User: My target is a GCN5-related N-acetyltransferase from a Gammaproteobacteria bacterium: MPQIEEVHNDAQIAKLVNLAKVIWEEHYTPIIGKEQVKYMLENFQSQEVVKRQISEGYNYFSITVNGNIEGYMSTIVDKEEKSIMISKLYVSKSSRKTGLGLKMLNFVEEKAKKEKLNKVWLTVNKYNTNSIEWYIKMGFVNVKSVVQDIGNGFVMDDYILEKTI

My starting design is a 68-residue minibinder: DDIREMFKSARENLKKNYDKAEGDRREAIKELLELVDELLESDDREVLVRRFMFAFEKLFADGGMPIE

The two are predicted to dock like this:
């Protein structure tokens, strides 16, 4: 029975961070290398980073199956724009193709309705075709292209994908 | 320094992946290789490391890996 919980305390954050380590090492190591992934985790998905993001207004959620954490996501609500953005969404390799990603997405949509928000959205790089295809299949629409300046004259071309609530 | 050597290793891994890749994946890796080259030549390495990692995740994160 999958259950989704909001993550608040240190023990919950620790479980999420441990899952992120497993997922990121499995997914990213073949692309960039083990030491590089370790550095990414320490700087972007550590206990302290997640705790700080929660204090800054991020909402973190985990999904558990039979008491085991199998996925997590983070969102940002913007009450002025009446939107909720998905910042991260990860599912363990062993639980992929079991519908956990869809369950977390449905949870975000229900949360948005309860909070009287108008849309769920995210950005994805134009070359990340697997993610684009999945979100489109889930009912998102590519509404525009944006250019994100990442410094030193480099830019990233992203799509904004939206689902109207 | 250790960050410099780590990203020299990252460049070698990305080059191997670039040689095998086609289409959009190949273009994504090409953009990362350009960022690594800039990082290795810059004195402001800490900022570039954060930007590289952000770009890398945006390019290769797989939507919760829900592809069936």
């Amino acid at each position: 029975m999958p259950q989704i919980e909001e993550v608040h305390n240190d023990a919950q954050i620790a479980k999420l961070v441990n899952l992120a380590k497993v997922i990121w090492e499995e997914h990213y190591t073949p692309i960039i290398g083990k030491e590089q992934v370790k550095y990414m985790l320490e700087n972007f998905q550590s206990q302290e980073v997640v705790k700080r993001q929660i204090s800054e207004g991020y909402n973190y959620f985990s999904i558990t199956v039979n008491g085991n954490i199998e996925g997590y996501m983070s969102t940002i609500v913007d009450k002025e724009e009446k939107s909720i953005m998905i910042s991260k969404l990860y599912v363990s390799k062993s639980s992929r193709k079991t519908g956990l990603g869809l369950k977390m997405l449905n949870f975000v949509e229900e949360k948005a309705k309860k909070e009287k928000l108008n849309k769920v959205w995210l950005t994805v790089n134009k070359y990340n075709t697997n993610s684009i295809e999945w979100y489109i299949k889930m009912g998102f629409v590519n509404v525009k292209s944006v250019v994100q300046d990442i410094g030193n004259g480099f830019v990233m071309d992203d799509y904004i994908l939206e689902k109207t609530i | 320094d250790d960050i410099r050597e780590m990203f020299k290793s990252a460049r070698e891994n990305l080059k191997k992946n670039y040689d095998k890749a086609e289409g959009d994946r190949r273009e994504a890796i090409k953009e990362l290789l350009e960022l690594v080259d800039e990082l290795l030549e810059s004195d402001d390495r800490e900022v570039l490391v954060r930007r590289f990692m952000f770009a890398f995740e945006k390019l290769f994160a797989d939507g919760g890996m829900p592809i069936e």

Where does it sit?

Model: Binder helix 1 lies against target Ile32, Gln36 and Tyr39, and helix 2 meets target Tyr127, Ile150 and Phe154. Helix 3 reaches both hydrophobic target residues, such as Tyr28 and Met40, and polar ones, such as Lys88 and Thr123. A closing loop runs past target Trp134. Every structure and outcome here is a computed prediction, not a laboratory measurement.

User: What happens with binder Ala10 to Pro and Glu57 to Thr?

Model: Ala10 in helix 1 touches target Ile32 and Gln36. Glu57 in helix 3 rests on target Trp24, forms a salt bridge with Lys88 and hydrogen-bonds to Tyr90. The mutant ranks far worse, so the starting design remains the baseline, the best so far. No reliable binding pose emerges. Proline may disrupt the helix and threonine cannot keep the salt bridge, but their effects are not separated.

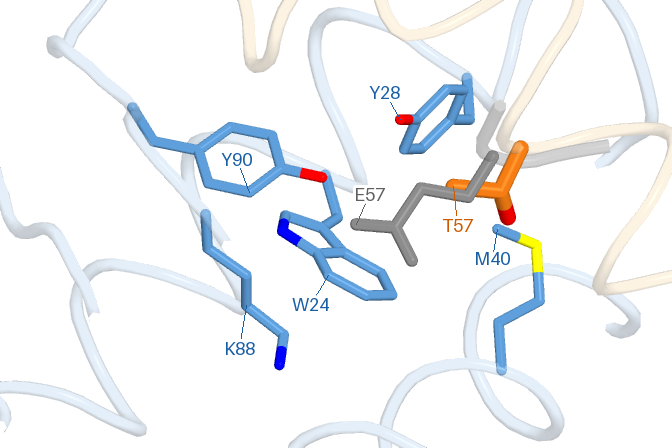
Glu57 to Thr near target Trp24, Lys88 and Tyr90, with the old side chain gray, the new one orange and target residues blue. Throughout, dashed lines are the polar contacts of just the one model drawn; the text goes by what most predictions agree on, which may be fewer bonds.

User: And Met6 to Ile?

Model: Met6 in helix 1 lies against target Gln36 and Tyr39, with a backbone hydrogen bond to Gln36. Predicted affinity rises, making this the baseline. Ile6 keeps both neighbors without that bond, and binder Phe7 now touches them too. The branched side chain may seat the helix better.

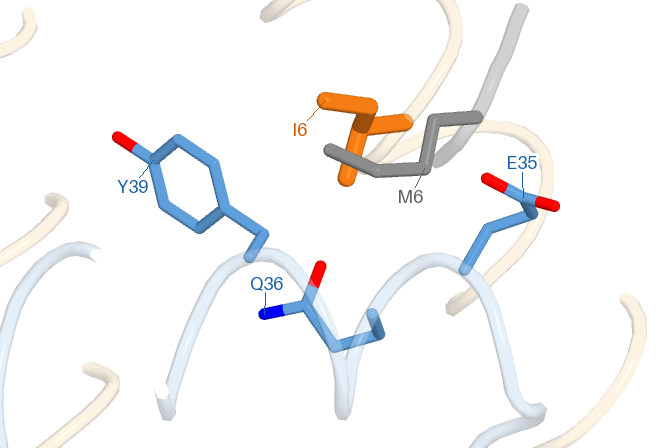
Met6 to Ile beside target Glu35, Gln36 and Tyr39.

User: What about Leu35 to Met?

Model: Leu35 in helix 2 only grazes target Ile150. The ranking is about the same, so leucine stays. Methionine makes fuller contact with Ile150, suggesting that either hydrophobic side chain serves.

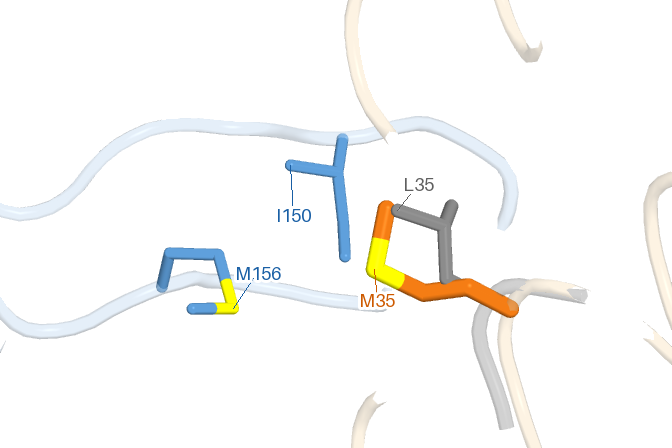
Leu35 to Met near target Ile150 and Met156.

User: How about Lys58 to His with Ile67 to Gln?

Model: Lys58 in helix 3 hydrogen-bonds to target Thr123 and, through its backbone, to Asn125 and Asn128. Ile67 in the loop touches target Trp134. This mutant is inferior by the score. His58 keeps only the Asn128 bond, and Gln67 makes just glancing contacts. Histidine may lack the reach for Thr123, though either swap could be responsible.

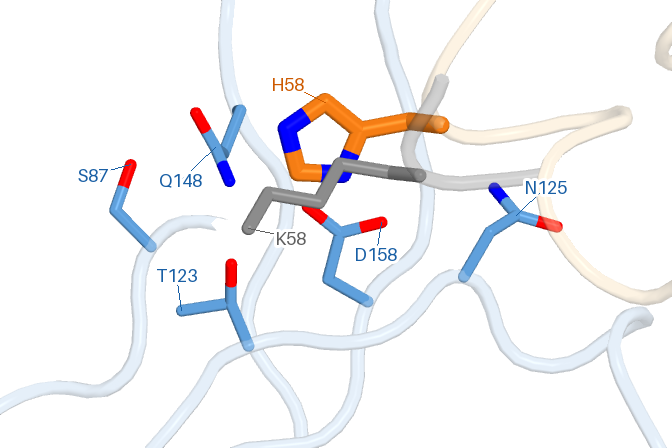
Lys58 to His near target Thr123, Asn125 and Asp158.

User: And Lys58 to Gln with Ile67 to Leu?

Model: Again, Lys58 bonds to target Thr123, Asn125 and Asn128, while Ile67 meets target Trp134. The pair is predicted to boost binding, and both swaps join the baseline. Gln58 preserves those bonds and adds one to target Asp158, while Leu67 merely brushes target Arg96. A flexible amide plausibly suits this polar patch, but neither swap is tested alone.

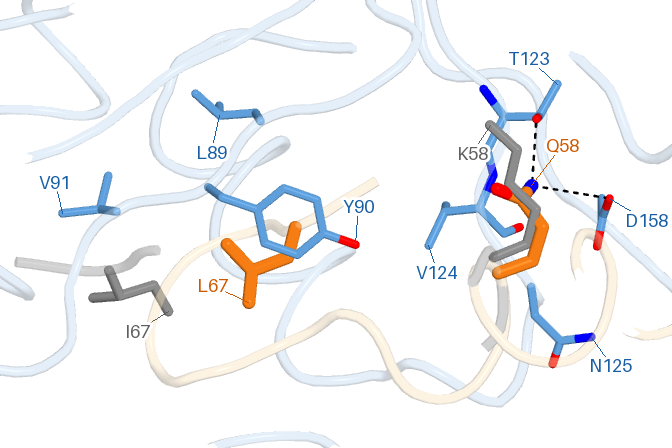
Lys58 to Gln and Ile67 to Leu, with target Tyr90, Thr123, Asn125 and Asp158.

User: What do Ala10 to Ser and Arg50 to Met do?

Model: Ala10 sits against target Ile32 and Gln36, and Arg50 in helix 3 against target Phe44. The predicted effect is neutral, and neither is kept. Ser10 hydrogen-bonds to Gln36, while Met50 hardly reaches Phe44. The changes may cancel, or both may matter little.

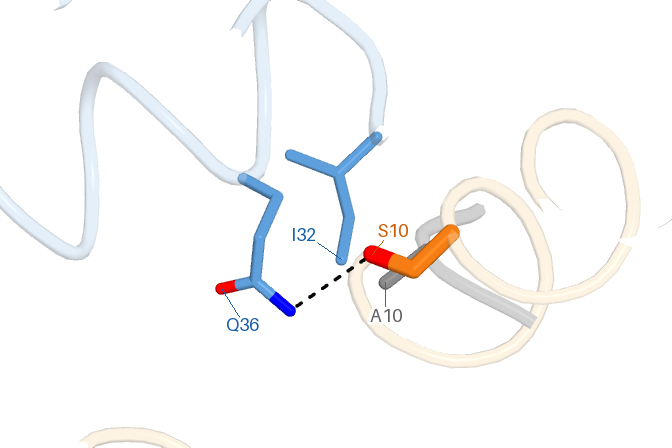
Ala10 to Ser beside target Ile32 and Gln36.

User: What about Phe54 to Tyr?

Model: Phe54 in helix 3 touches target Gln148. Predicted affinity holds about level, leaving the baseline unchanged. Tyrosine keeps that contact and hydrogen-bonds to target Asp158, perhaps gaining only enough to replace bonds to water.

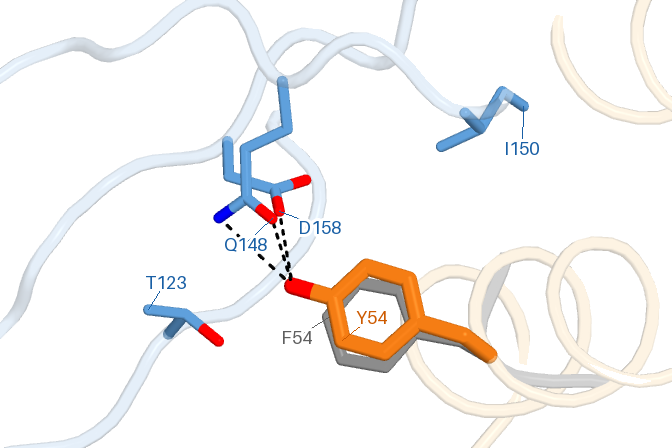
Phe54 to Tyr near target Gln148 and Asp158.

User: And Ser9 to Glu with Gly63 to Ala?

Model: Ser9 in helix 1 skims target Ile32 and Glu35, and Gly63 in the loop skims target Arg96. The mutant ranks about the same and is not kept. Glu9 hydrogen-bonds to target Gln36. Ala63 meets target Trp134 and Tyr135, with a backbone bond to Ser131. These gains may be offset as binder Phe7 and Ala10 leave Gln36.

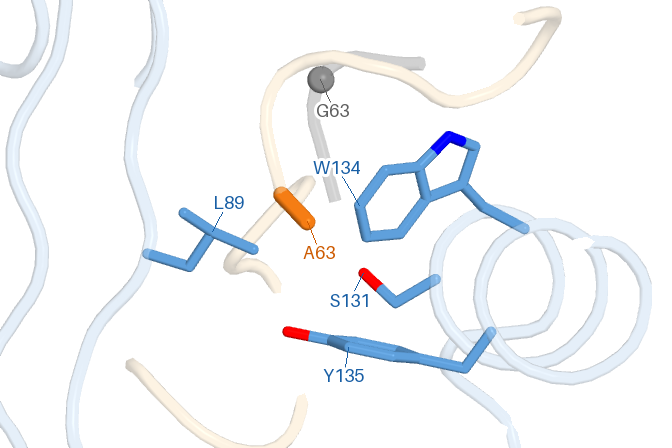
Gly63 to Ala near target Ser131, Trp134 and Tyr135, with the old binder laid onto the new pose.

User: What happens with Glu57 to Pro and Gln58 to Pro?

Model: Glu57 engages target Lys88 and Tyr90, and Gln58 bonds to target Thr123, Asn125, Asn128 and Asp158. Predicted affinity falls sharply, and the binder cannot be placed with confidence. Adjacent prolines probably distort helix 3, besides removing both polar side chains.

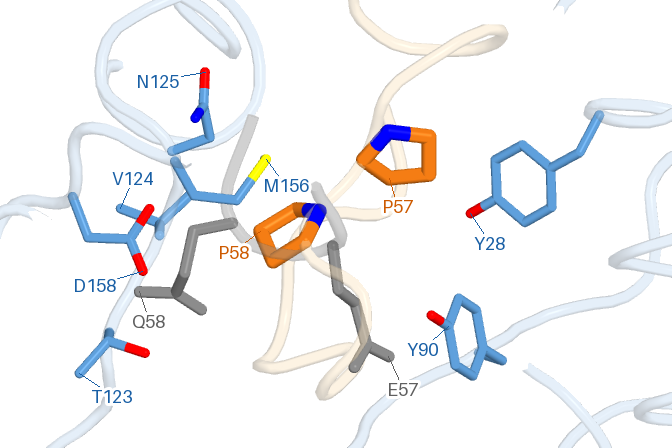
Glu57 to Pro and Gln58 to Pro near target Tyr90, Thr123, Asn125 and Asp158.

User: And Ala10 to Ser alone?

Model: Ala10 contacts target Ile32 and Gln36. The mutant is comparable by the score, so alanine stays. Serine keeps Ile32 and again hydrogen-bonds to Gln36, while binder Phe7 loses target Tyr39. Either small side chain seems to fit.

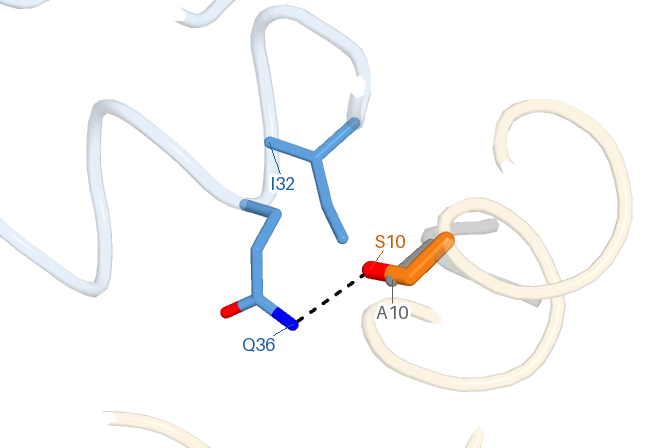
Ala10 to Ser with target Ile32 and Gln36.

User: How about Arg50 to Glu and Arg51 to Asn?

Model: In helix 3, Arg50 touches target Phe44, and Arg51 touches target Ile150 and Gly151. The ranking hardly moves, and the baseline stands. Glu50 still meets Phe44, while Asn51 touches Ile150 and bonds to its backbone. Neither positive charge appears essential.

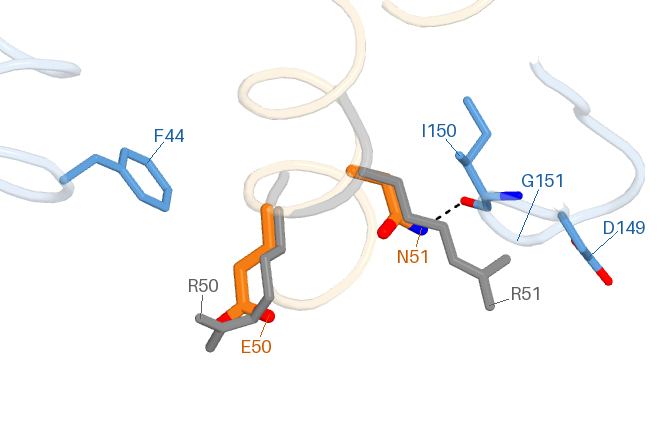
Arg50 to Glu and Arg51 to Asn near target Phe44, Ile150 and Gly151.

User: What about Arg51 to Val with Ala61 to Gln?

Model: Arg51 lies on target Ile150 and Gly151, and the backbone of Ala61 in the loop bonds to target Asn128 and Ser131. The predicted effect is negative. Val51 keeps both neighbors, but Gln61 loses both bonds. The larger side chain may displace the loop, although valine could also contribute.

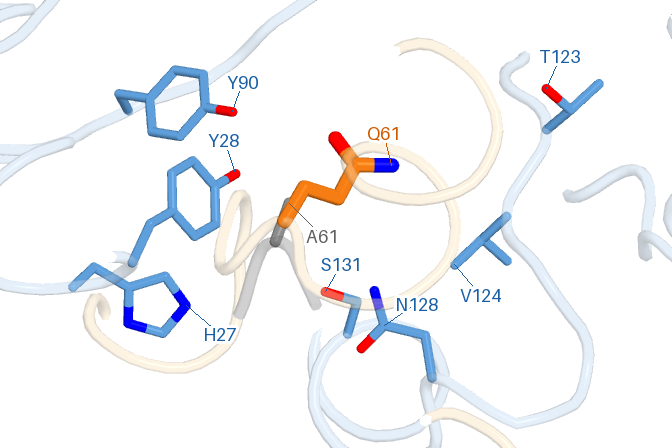
Ala61 to Gln among target His27, Tyr28, Tyr90, Asn128 and Ser131.

User: And Leu14 to Ile with Leu35 to Glu?

Model: Leu14 in helix 1 touches target Ile32, and Leu35 now rests on target Ile150. The mutant is far inferior by the score. Ile14 retains its contact, but the binder's new Glu35 leaves Ile150 and only grazes target Phe154. A charge beside this hydrophobic patch is a plausible cause, though it is not isolated.

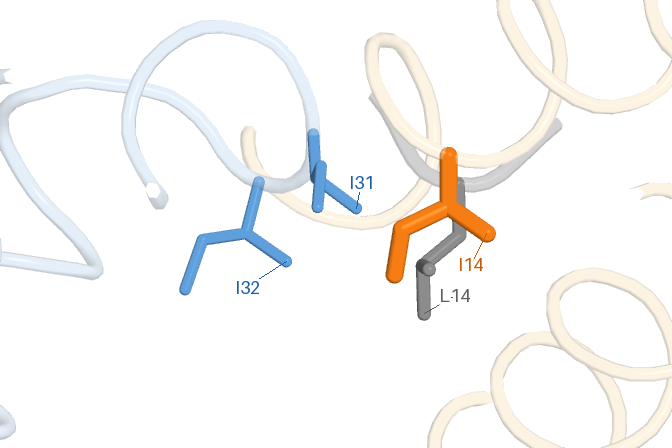
Leu14 to Ile beside target Ile31 and Ile32.

User: What do Glu34 to Asp and Phe52 to Leu do?

Model: Glu34 in helix 2 meets target Phe154, and Phe52 in helix 3 meets target Ile32. Together the swaps are predicted to diminish binding. Asp34 still touches Phe154, while Leu52 contacts target Met40 instead of Ile32. Losing the ring could matter, as could aspartate's weaker tendency to form helices.

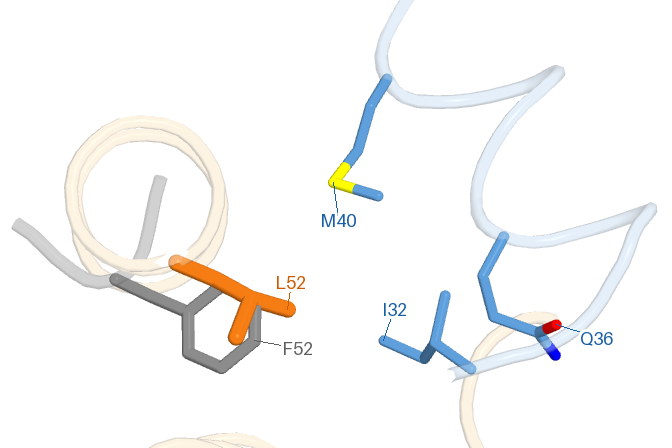
Phe52 to Leu near target Ile32, Gln36 and Met40.

User: How about Arg50 to Phe with Pro66 to Tyr?

Model: Arg50 contacts target Phe44, and Pro66 in the loop contacts target Trp134. Predicted affinity is little changed, so neither is kept. Phe50 stays on Phe44, while Tyr66 touches and hydrogen-bonds to target His27. The loop may simply trade one contact for another.

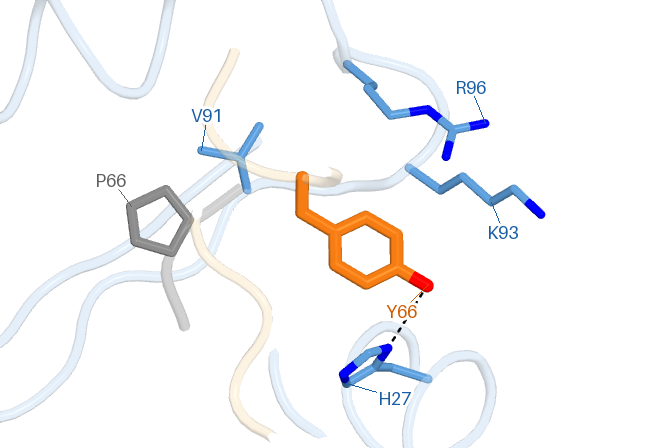
Pro66 to Tyr near target His27 and Arg96, with the old binder laid onto the new pose.

User: And Phe60 to Arg?

Model: Phe60 in helix 3 nestles against target Tyr28 and Ile31, with a backbone bond to His27. This swap ranks far worse. Arg60 touches target His27, Tyr28 and Tyr90 and hydrogen-bonds to Tyr28, but loses Ile31. Those contacts probably cannot repay the cost of putting a charge where a hydrophobic ring fits.

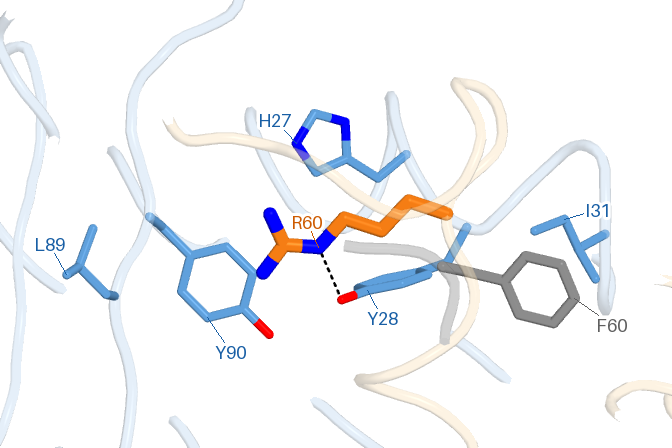
Phe60 to Arg among target His27, Tyr28, Ile31 and Tyr90, with the old binder laid onto the new pose.

User: What about Leu59 to Ile with Gly63 to Ala?

Model: Leu59 in helix 3 touches target Asn125 and Tyr127, with a backbone bond to Asn128. Gly63 brushes target Arg96. The predicted effect is positive, and both swaps enter the baseline. Ile59 trades Tyr127 for target Met156, binder Glu31 gains a hydrogen bond to Tyr127, and Ala63 has no consistent partner. Repacking around Ile59 may help, or alanine may stiffen the loop; neither is tested alone.

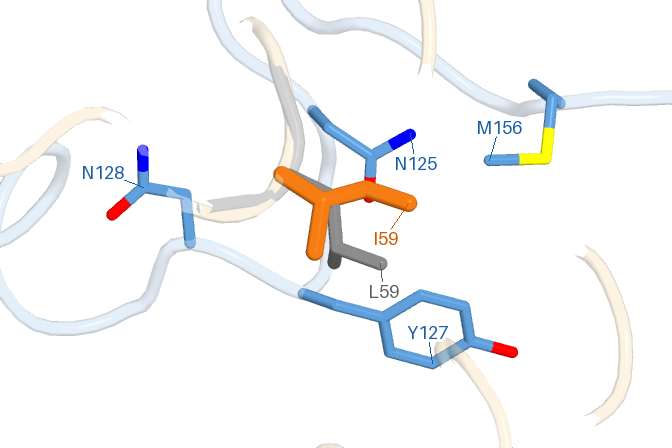
Leu59 to Ile near target Asn125, Tyr127, Asn128 and Met156.

User: Which design is best overall?

Model: It combines Met6 to Ile, Lys58 to Gln, Leu59 to Ile, Gly63 to Ala and Ile67 to Leu. It ranks far better than the start, with a confidently predicted interface. Its sequence is: DDIREIFKSARENLKKNYDKAEGDRREAIKELLELVDELLESDDREVLVRRFMFAFEQIFADAGMPLE

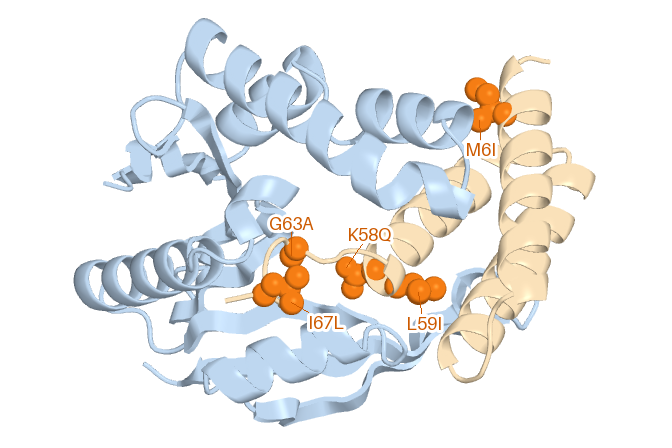
The final complex, with the target pale blue, the binder pale orange and side chains that differ from the start as orange spheres.

User: What does this target want from a binder?

Model: The predictions favor a hydrophobic face on helix 3, with binder Phe52, Met53, Phe56 and Phe60 covering target Tyr28, Ile31, Ile32, Met40 and Phe44. Beside it they favor polar side chains with enough reach: Glu57 for target Lys88 and Tyr90, and Gln58 for target Thr123. The backbone at binder positions 58, 59 and 61 adds bonds to target Asn125, Asn128 and Ser131.

Around that center, they favor Ile6 against target Gln36 and Tyr39, small residues at binder positions 10 and 61, and hydrophobic ones at 35 and 59, facing target Ile150 and Met156. Binder position 50 tolerates varied chemistry, and extra hydrogen bonds from positions 10 or 54 bring no clear predicted gain.

The clearest single swap to avoid is arginine at binder position 60. Paired swaps also argue, less directly, against prolines within the helices, glutamate at 35, histidine at 58, glutamine at 61, and shortening 34 and 52 together.